This site poses a problem of mixed chemistry: a binder has to cover exposed hydrophobic side chains while accommodating the acidic and basic groups around them, on a surface built from strands, loops and a helix. The target was an RNA-binding protein from unclassified Flavobacteriaceae, possibly a single domain of it, and the binder was a nanobody. All structures and binding effects described here were computed, not measured.

Target sequence: MRIDKYLWCVRLYKSRNAASTACRKGYVKLGGQNAKPSREVYVSDKISIRRQQLTVEIYVLDIPKSRVGPKLVPQYFKDITQQEALDLKDAANENQRLSKVKGSGRPSKKERRDLKDFFDDDA

Starting nanobody: QVQLQESGGGLVQAGGSLRLSCAASGSLSRFDIITWYRQAPGKQREWVATMLTEDDILYASSVEGRFTLSRDNAKNTVYLQMNSLKPEDTAVYYCNLYRRGVDYWGQGTQVTVSS

Folding the sequences together gives this model.
């Protein structure tokens, strides 16, 4: 199935034409490369879709025969966007704990300020 | 960067078993997506199995019940246990790791199942 049809079928775009346009504008990547609207989609493909304020990443679970109802969408892809963010957060927390166990002892400026005078409010 | 090396392929009689390994050059994240593919001569590459998480593992219908995907984080290695092998399972098997938008591939290991 073409990627533009796939994205429409699984309700990530309101129309096939909107999906095709997104592909031509370079907002859709498959395996890290810009995808032409005619690019074939297979189970296990990883598709990146640039939206206005974020990039959505999906893993293809199945290929539909036609546009599917909203309740069926989770059968066709898994949203993996937030998994990377959680991975980074876990790594940062582990490094901070190791620093405190090592007895660095000294809180960062950020920690001391803890942010009552943080950046925003004091305009 | 992650480097992947498959091993454990070979020649086996139908009904036999093999365990493939995919060794990573660095630590595996619990958020890594790991996939096995296979490709027989003259055929398109075929999806075999994917570990989305350690508790969320998907298999192609042609291998479900016969193949088992697992990982050992201490050894940075993923395993594909292949039981009840058939001549149709003959292929080069490839390991893929997907991390933060990037696919990493091994070079493949040959599995040959004789009748």
């Amino acid at each position: 199935m073409r990627i533009d049809k796939y994205l429409w079928c699984v309700r990530l775009y309101k129309s096939r034409n909107a999906a095709s346009t997104a592909c031509r504008k370079g907002y859709v990547k498959l395996g890290g490369q810009n995808a032409k609207p005619s690019r074939e989609v297979y189970v296990s493909d990883k598709i990146s879709i640039r939206r206005q304020q974020l990039t959505v990443e999906i893993y293809v679970l199945d290929i539909p025969k036609s546009r599917v109802g909203p309740k069926l969408v989770p059968q066709y892809f898994k949203d993996i966007t937030q998994q990377e963010a959680l991975d980074l957060k876990d790594a940062a927390n582990e490094n901070q704990r190791l620093s405190k166990v090592k007895g660095s002892g000294r809180p960062s400026k950020k920690e001391r300020r803890d942010l009552k005078d943080f950046f925003d409010d004091d305009a | 960067q992650v480097q992947l090396q498959e091993s454990g392929g070979g020649l086996v009689q139908a009904g036999g078993s093999l365990r493939l390994s995919c060794a990573a050059s660095g630590s595996l994240s619990r958020f890594d997506i790991i996939t096995w593919y296979r490709q027989a001569p003259g055929k398109q590459r075929e999806w075999v199995a994917t570990m989305l998480t350690e508790d969320d593992i998907l298999y192609a219908s042609s291998v479900e019940g016969r193949f088992t995907l697992s990982r050992d984080n201490a050894k940075n290695t993923v395993y594909l246990q292949m039981n009840s092998l058939k001549p149709e399972d003959t292929a080069v098997y490839y390991c893929n790791l997907y991390r933060r938008g990037v696919d990493y591939w091994g070079q493949g290991t040959q599995v040959t199942v004789s009748s």

Residues are numbered sequentially along each chain, not by an antibody scheme. Every mutation was made in the nanobody, on the best design so far, called the reference.

## Mutant 1: T50Q

T50, in CDR2, packed against target Y59 and hydrogen-bonded to it. Put simply, T50Q was predicted to make the binder stick less tightly. The mutant could not be placed with confidence. Glutamine can also form hydrogen bonds, but is probably too long to reproduce the close fit of threonine.

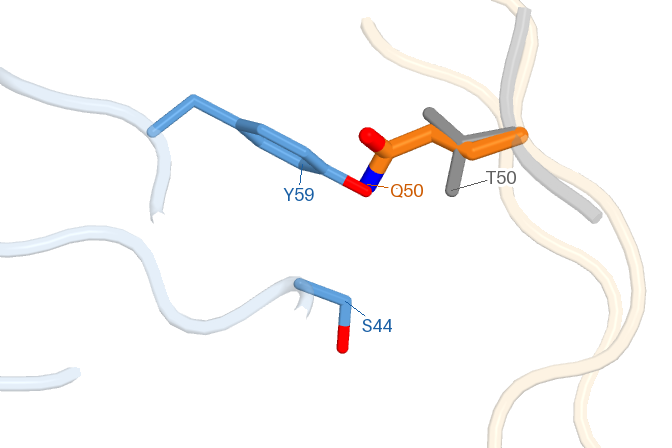
T50Q laid onto the earlier pose near target S44 and Y59, with the old side chain gray, the new one orange and target residues blue. Throughout, dashed lines are the polar contacts of just the one model drawn; a bond that most other predictions lack is treated as absent in the text.

## Mutant 2: T53N

T53, also in CDR2, had no persistent contact with the target. In the T53N mutant, the predicted hold was far stronger, and it became the reference. N53 hydrogen-bonded to target Q83, and the pose shifted so that binder L58 met target Y59 while binder I33 left it. Either the new bond or the repositioning could have contributed.

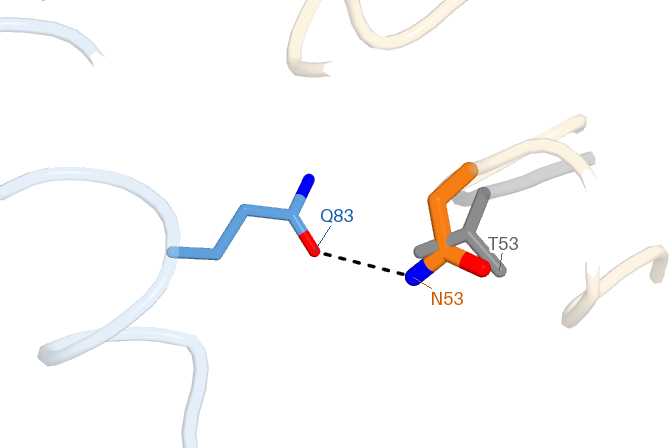
T53N near target Q83, with the old binder laid onto the new pose.

## Mutant 3: L52I

The side chain of CDR2 residue L52 lay against target Y59, and its backbone hydrogen-bonded to target Q83. The binder carrying L52I fell far short of the reference in predicted binding. No reliable pose emerged. Isoleucine is similarly hydrophobic but branches nearer the backbone, which suggests that shape mattered here.

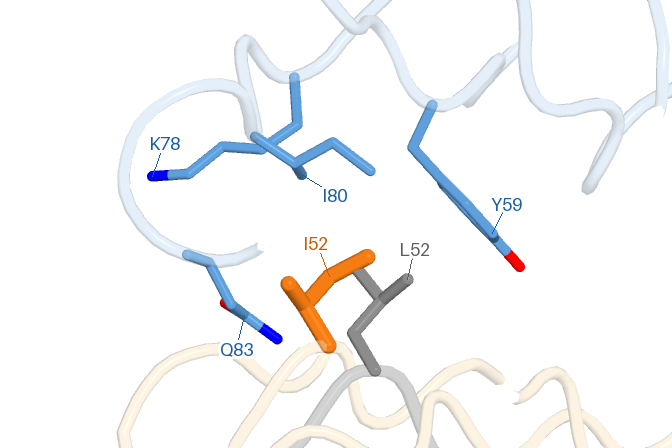
L52I near target Y59, K78, I80 and Q83.

## Mutant 4: L52R

L52R placed a long, charged side chain at the same contact with target Y59. Bearing this mutation, the binder was predicted to bind much less strongly. Its position on the target was again uncertain. Arginine probably lost the leucine's fit, and its charge may have been unwelcome near target K78.

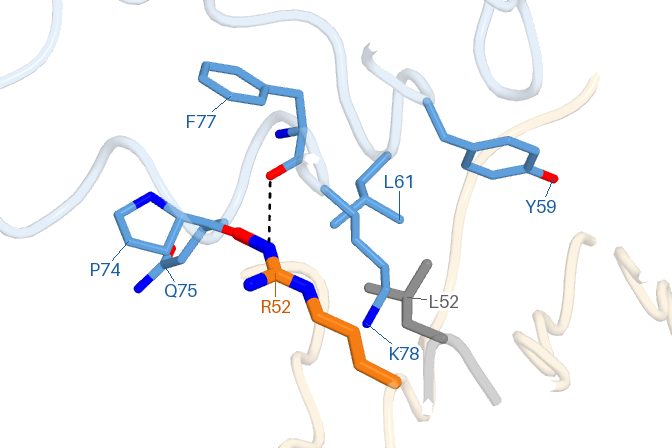
L52R near target Y59, L61 and K78.

## Mutant 5: F31Y

F31, in CDR1, rested on Q83, L86 and D87 of the target helix. F31Y gave essentially no change in predicted affinity and was not kept. Y31 still touched target L86 and D87, though not Q83, and a like-charge approach between binder D32 and target D87 disappeared. These small changes may have offset each other.

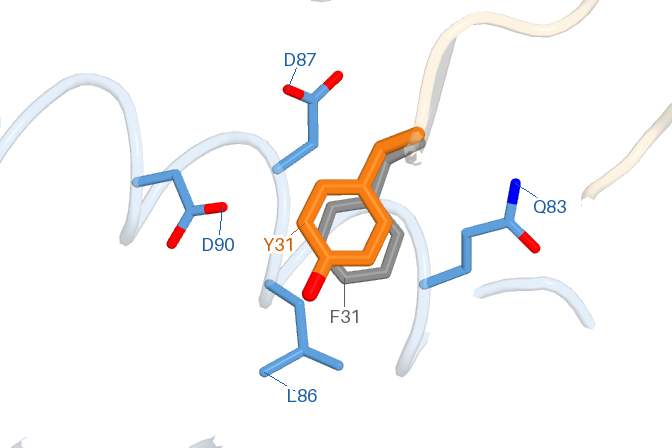
F31Y beside target Q83, L86, D87 and D90.

## Mutant 6: Y98H

Y98, in CDR3, packed against target K46. With Y98H, the modelled interaction was undermined. H98 still touched target K46, but the pose shifted. The smaller, more polar ring probably covered the lysine's hydrocarbon stem less well.

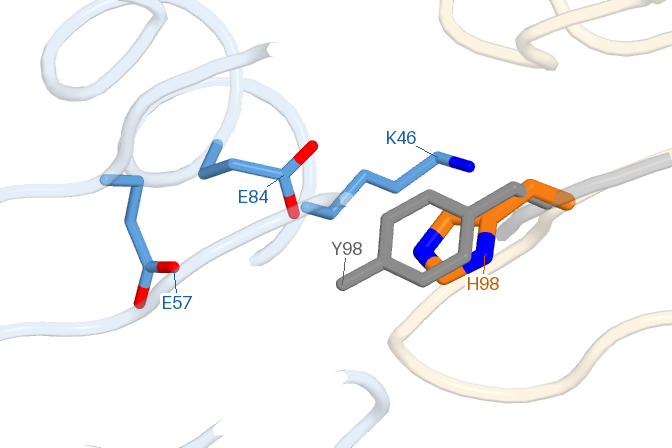
Y98H near target K46, E57 and E84.

## Mutant 7: D103W

D103, in CDR3, formed a salt bridge with target K46. D103W was predicted to loosen binding. In a shifted pose, W103 lay across target S44, D45 and K46 and hydrogen-bonded to the S44 backbone. Some packing was gained elsewhere, but binder T50 lost its hydrogen bond to target Y59. The added surface apparently did not repay the loss of that bond and the charge pair.

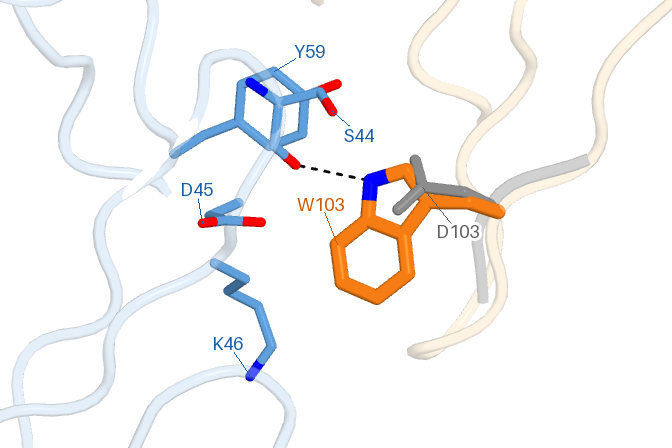
D103W near target S44, D45, K46 and Y59, with the old binder laid onto the new pose.

## Mutant 8: N53S

N53 hydrogen-bonded to target Q83. In the N53S mutant, the computed hold on the target was stronger, and it became the reference. S53 made no lasting contact, so that bond was dispensable. The pose shifted: binder N96 hydrogen-bonded to target K46 and binder Y98 to target E57, while binder R100 left target D87 and L88. Both asparagine and serine lack threonine's β-branch, so the benefit may have come indirectly, through loop shape.

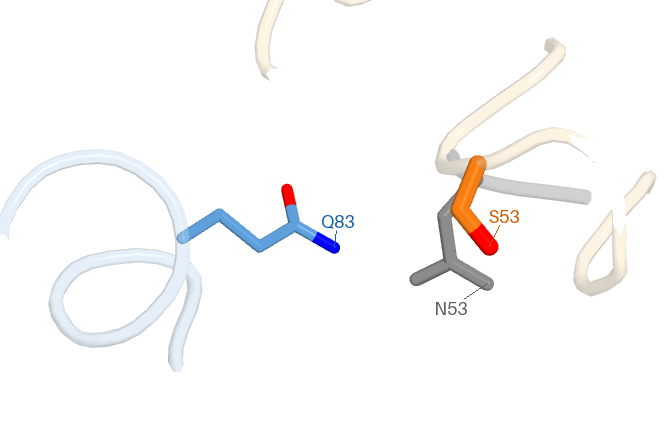
N53S near target Q83.

## Mutant 9: Y98F

Y98 now packed against target K46, E57 and I80, and hydrogen-bonded to E57. The binder carrying Y98F roughly matched the reference in predicted binding and was not adopted. F98 kept the packing, and the backbone of binder G101 gained a hydrogen bond to target E57. The ring thus seemed more important than its hydroxyl.

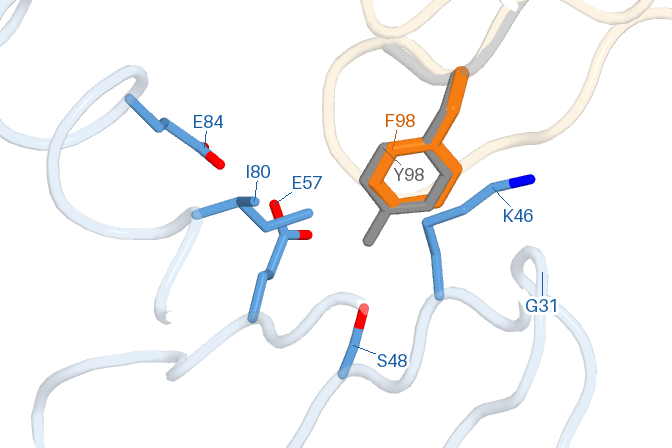
Y98F near target K46, E57 and I80.

## Mutant 10: T50I/R100H/G101L

T50 packed on and hydrogen-bonded to target Y59. In CDR3, R100 had no stable contact, and G101 made a backbone-to-backbone hydrogen bond with target G32. Bearing T50I/R100H/G101L, the binder was predicted to bind far less strongly. It had no dependable pose. Losing the threonine hydroxyl or crowding the CDR3 loop could have been responsible, but the mutations could not be separated.

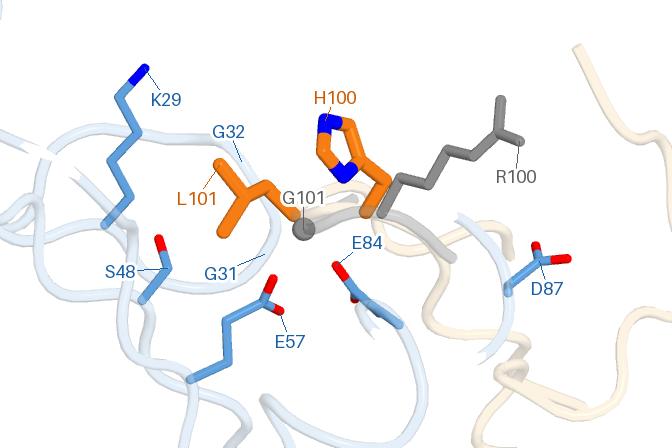
G101L and R100H laid onto the earlier pose near target G31, G32, E57 and E84.

## Mutant 11: D103I

D103 touched target G31 and kept its salt bridge with target K46. D103I produced a large loss in predicted affinity. I103 made no consistent contact, and in the shifted pose binder N96 and Y98 lost their hydrogen bonds to target K46 and E57. New contacts, including a salt bridge from binder R100 to target D87, did not compensate. Together with D103W, this suggested that the aspartate helped anchor CDR3.

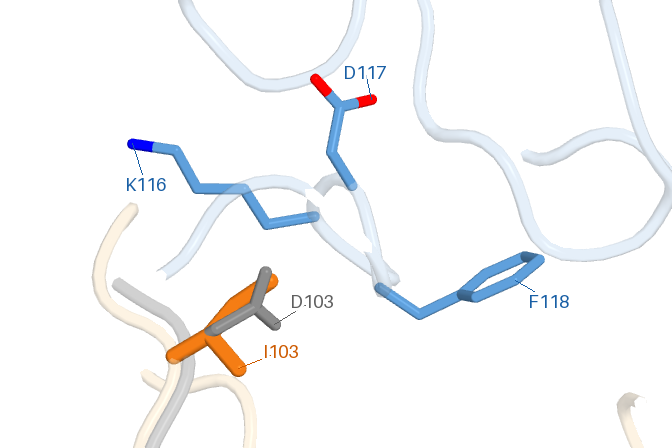
D103I with target K116, D117 and F118, the old binder laid onto the new pose.

## Mutant 12: V102D

V102, in CDR3, only grazed target G31 and G32. V102D left the modelled interaction largely undisturbed, and the reference stood. D102 brushed target G32, and the backbone of binder G101 hydrogen-bonded to target E57. The position was probably exposed enough to accept a charge.

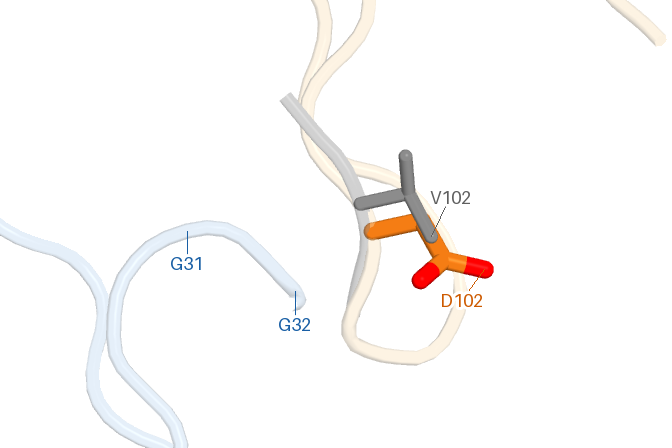
V102D near target G31 and G32.

## Mutant 13: F31R

In this reference, F31 packed only against target L86. With F31R, the binder was expected to stick about as tightly as before, and the mutation was not retained. R31 lay against target Q83 and D87 and formed a salt bridge with D87. An exposed charge pair often gains little over hydration, and this one may merely have replaced the hydrophobic contact.

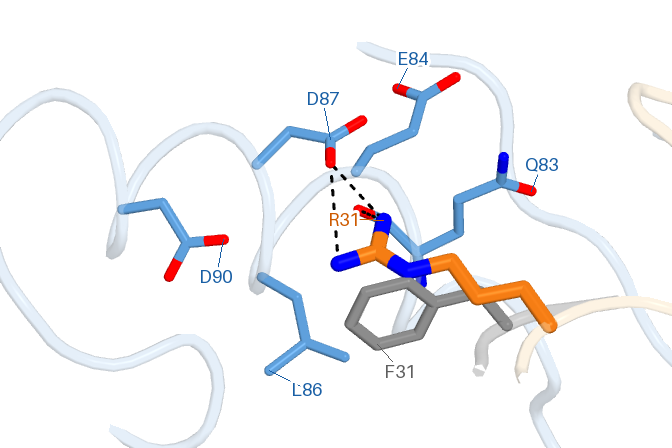
F31R beside target Q83, L86 and D87.

## Mutant 14: R30Q

R30, in CDR1, had no regular partner on the target in this reference. In the R30Q mutant, the predicted hold was weaker. Q30 had no partner either, and binder R100 gained a salt bridge with target E84, so the contacts did not explain the loss. Longer-range attraction between the arginine and the acidic helix is one possibility.

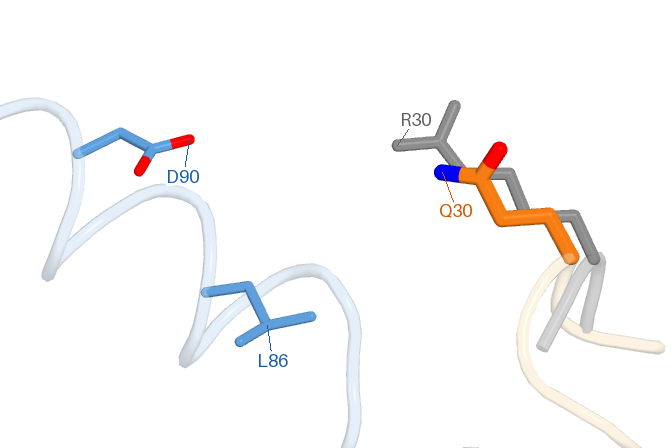
R30Q near target L86 and D90.

## Mutant 15: L52T

L52 remained packed against target Y59. The binder carrying L52T greatly underperformed the reference in predicted binding. No trustworthy placement was found. With isoleucine, arginine and threonine all faring poorly, the position appeared to require both the shape and the hydrophobicity of leucine.

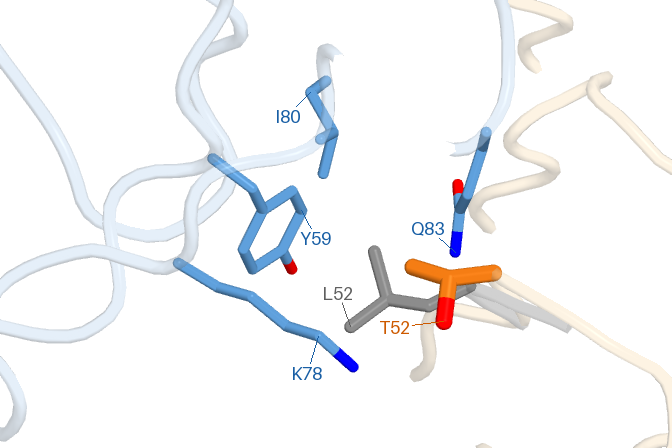
L52T laid onto the earlier pose near target Y59, K78, I80 and Q83.

## Mutant 16: Y98L

Y98 lay against target K46, E57 and I80, with a hydrogen bond to E57. Bearing Y98L, the binder was predicted to bind much more weakly. Its pose was unresolved. Since phenylalanine had been tolerated, the likely deficit was the broad, flat ring, which hydrophobicity alone could not replace.

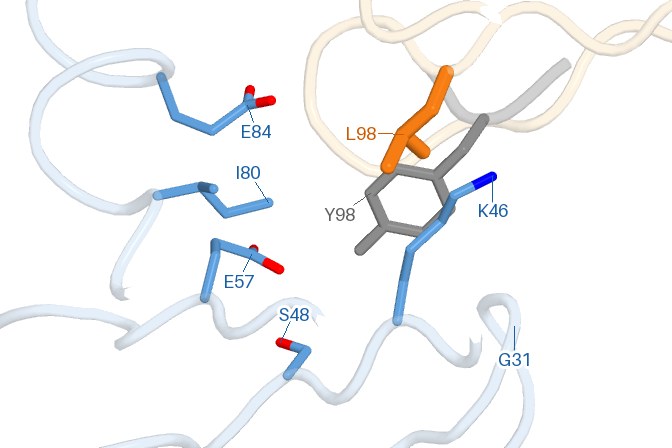
Y98L near target K46, E57 and I80.

## Mutant 17: F31S/D56E/G101P

F31 touched target L86, CDR2 residue D56 formed a salt bridge with target K78, and the G101 backbone bonded to that of target G32. F31S/D56E/G101P gave a gain in predicted affinity and became the reference.

In a shifted pose, S31 hydrogen-bonded to target Q83 through its backbone and to target D87 through both backbone and side chain. Binder R30 settled against target L86, D87 and D90. E56 kept the salt bridge and also packed against target K78, while P101 made no steady contact. Some contacts were lost, including that of binder Y98 with target I80. Closer approach of CDR1, the longer reach of glutamate and a stiffer CDR3 were all plausible contributors, but none was tested alone.

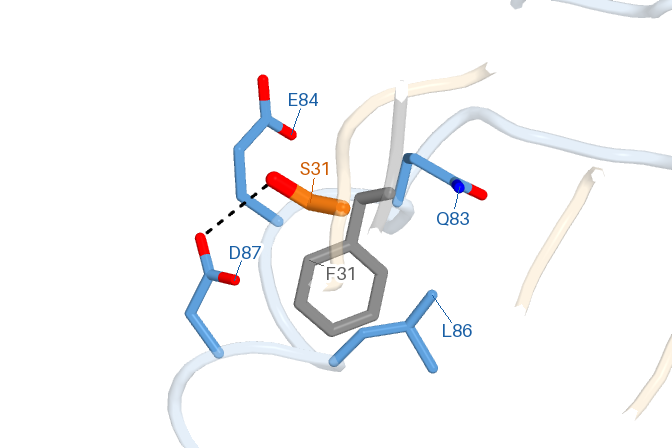
F31S beside target Q83, E84, L86 and D87.

## Mutant 18: Y98N

Y98 still packed against target K46 and E57 and hydrogen-bonded to E57. Y98N severely undermined the computed interaction. The mutant could not be positioned with confidence. Asparagine offers hydrogen bonding but neither the reach nor the aromatic face of tyrosine, consistent with a need for the ring.

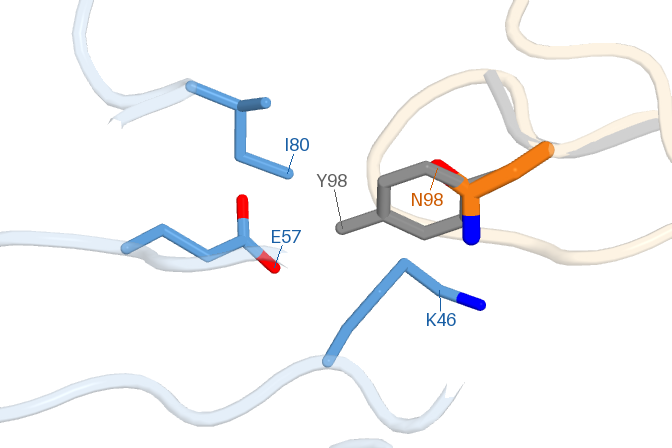
Y98N laid onto the earlier pose near target K46, E57 and I80.

## Final design and requirements of the site

The best design was mutant 17, which differed from the start by F31S/T53S/D56E/G101P. It was predicted to bind far better than the starting nanobody, and its interface was modelled with confidence.

Final nanobody: QVQLQESGGGLVQAGGSLRLSCAASGSLSRSDIITWYRQAPGKQREWVATMLSEDEILYASSVEGRFTLSRDNAKNTVYLQMNSLKPEDTAVYYCNLYRRPVDYWGQGTQVTVSS

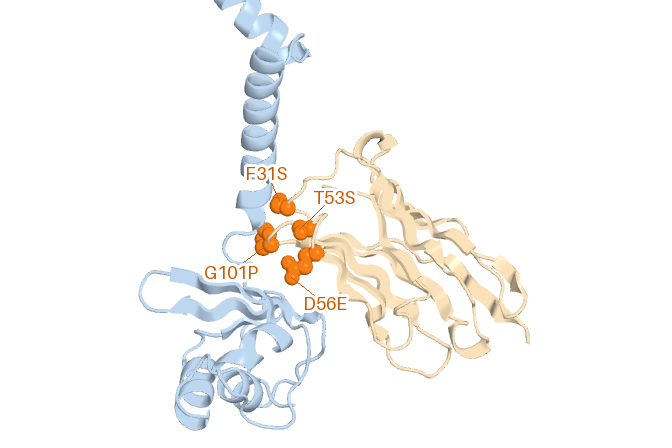
The final complex, with the target pale blue, the binder pale orange and the side chains that differ from the start as orange spheres.

The predictions favored a close fit around target Y59, provided by leucine at binder position 52 and threonine at 50. Around target K46 and E57, they favored a six-membered aromatic ring at binder position 98, either tyrosine or phenylalanine, and aspartate at 103 to pair with the lysine. Framework residues Y37 and W47 together covered target V43 and S44, and an acidic residue at binder position 56 paired with target K78, although the need for these was not tested.

Toward the acidic target helix, the predictions favored keeping binder R30. At binder position 53, they preferred serine to asparagine, and both to threonine. Binder positions 31 and 102 tolerated the changes tried, while S31, E56 and P101 were supported only as a set.

The predictions argued against replacing binder L52, even with its isomer, against glutamine at 50, against smaller or non-aromatic side chains at 98, and against trading the charge at 103 for hydrophobic bulk. An added hydrogen bond or salt bridge did not by itself ensure better predicted binding.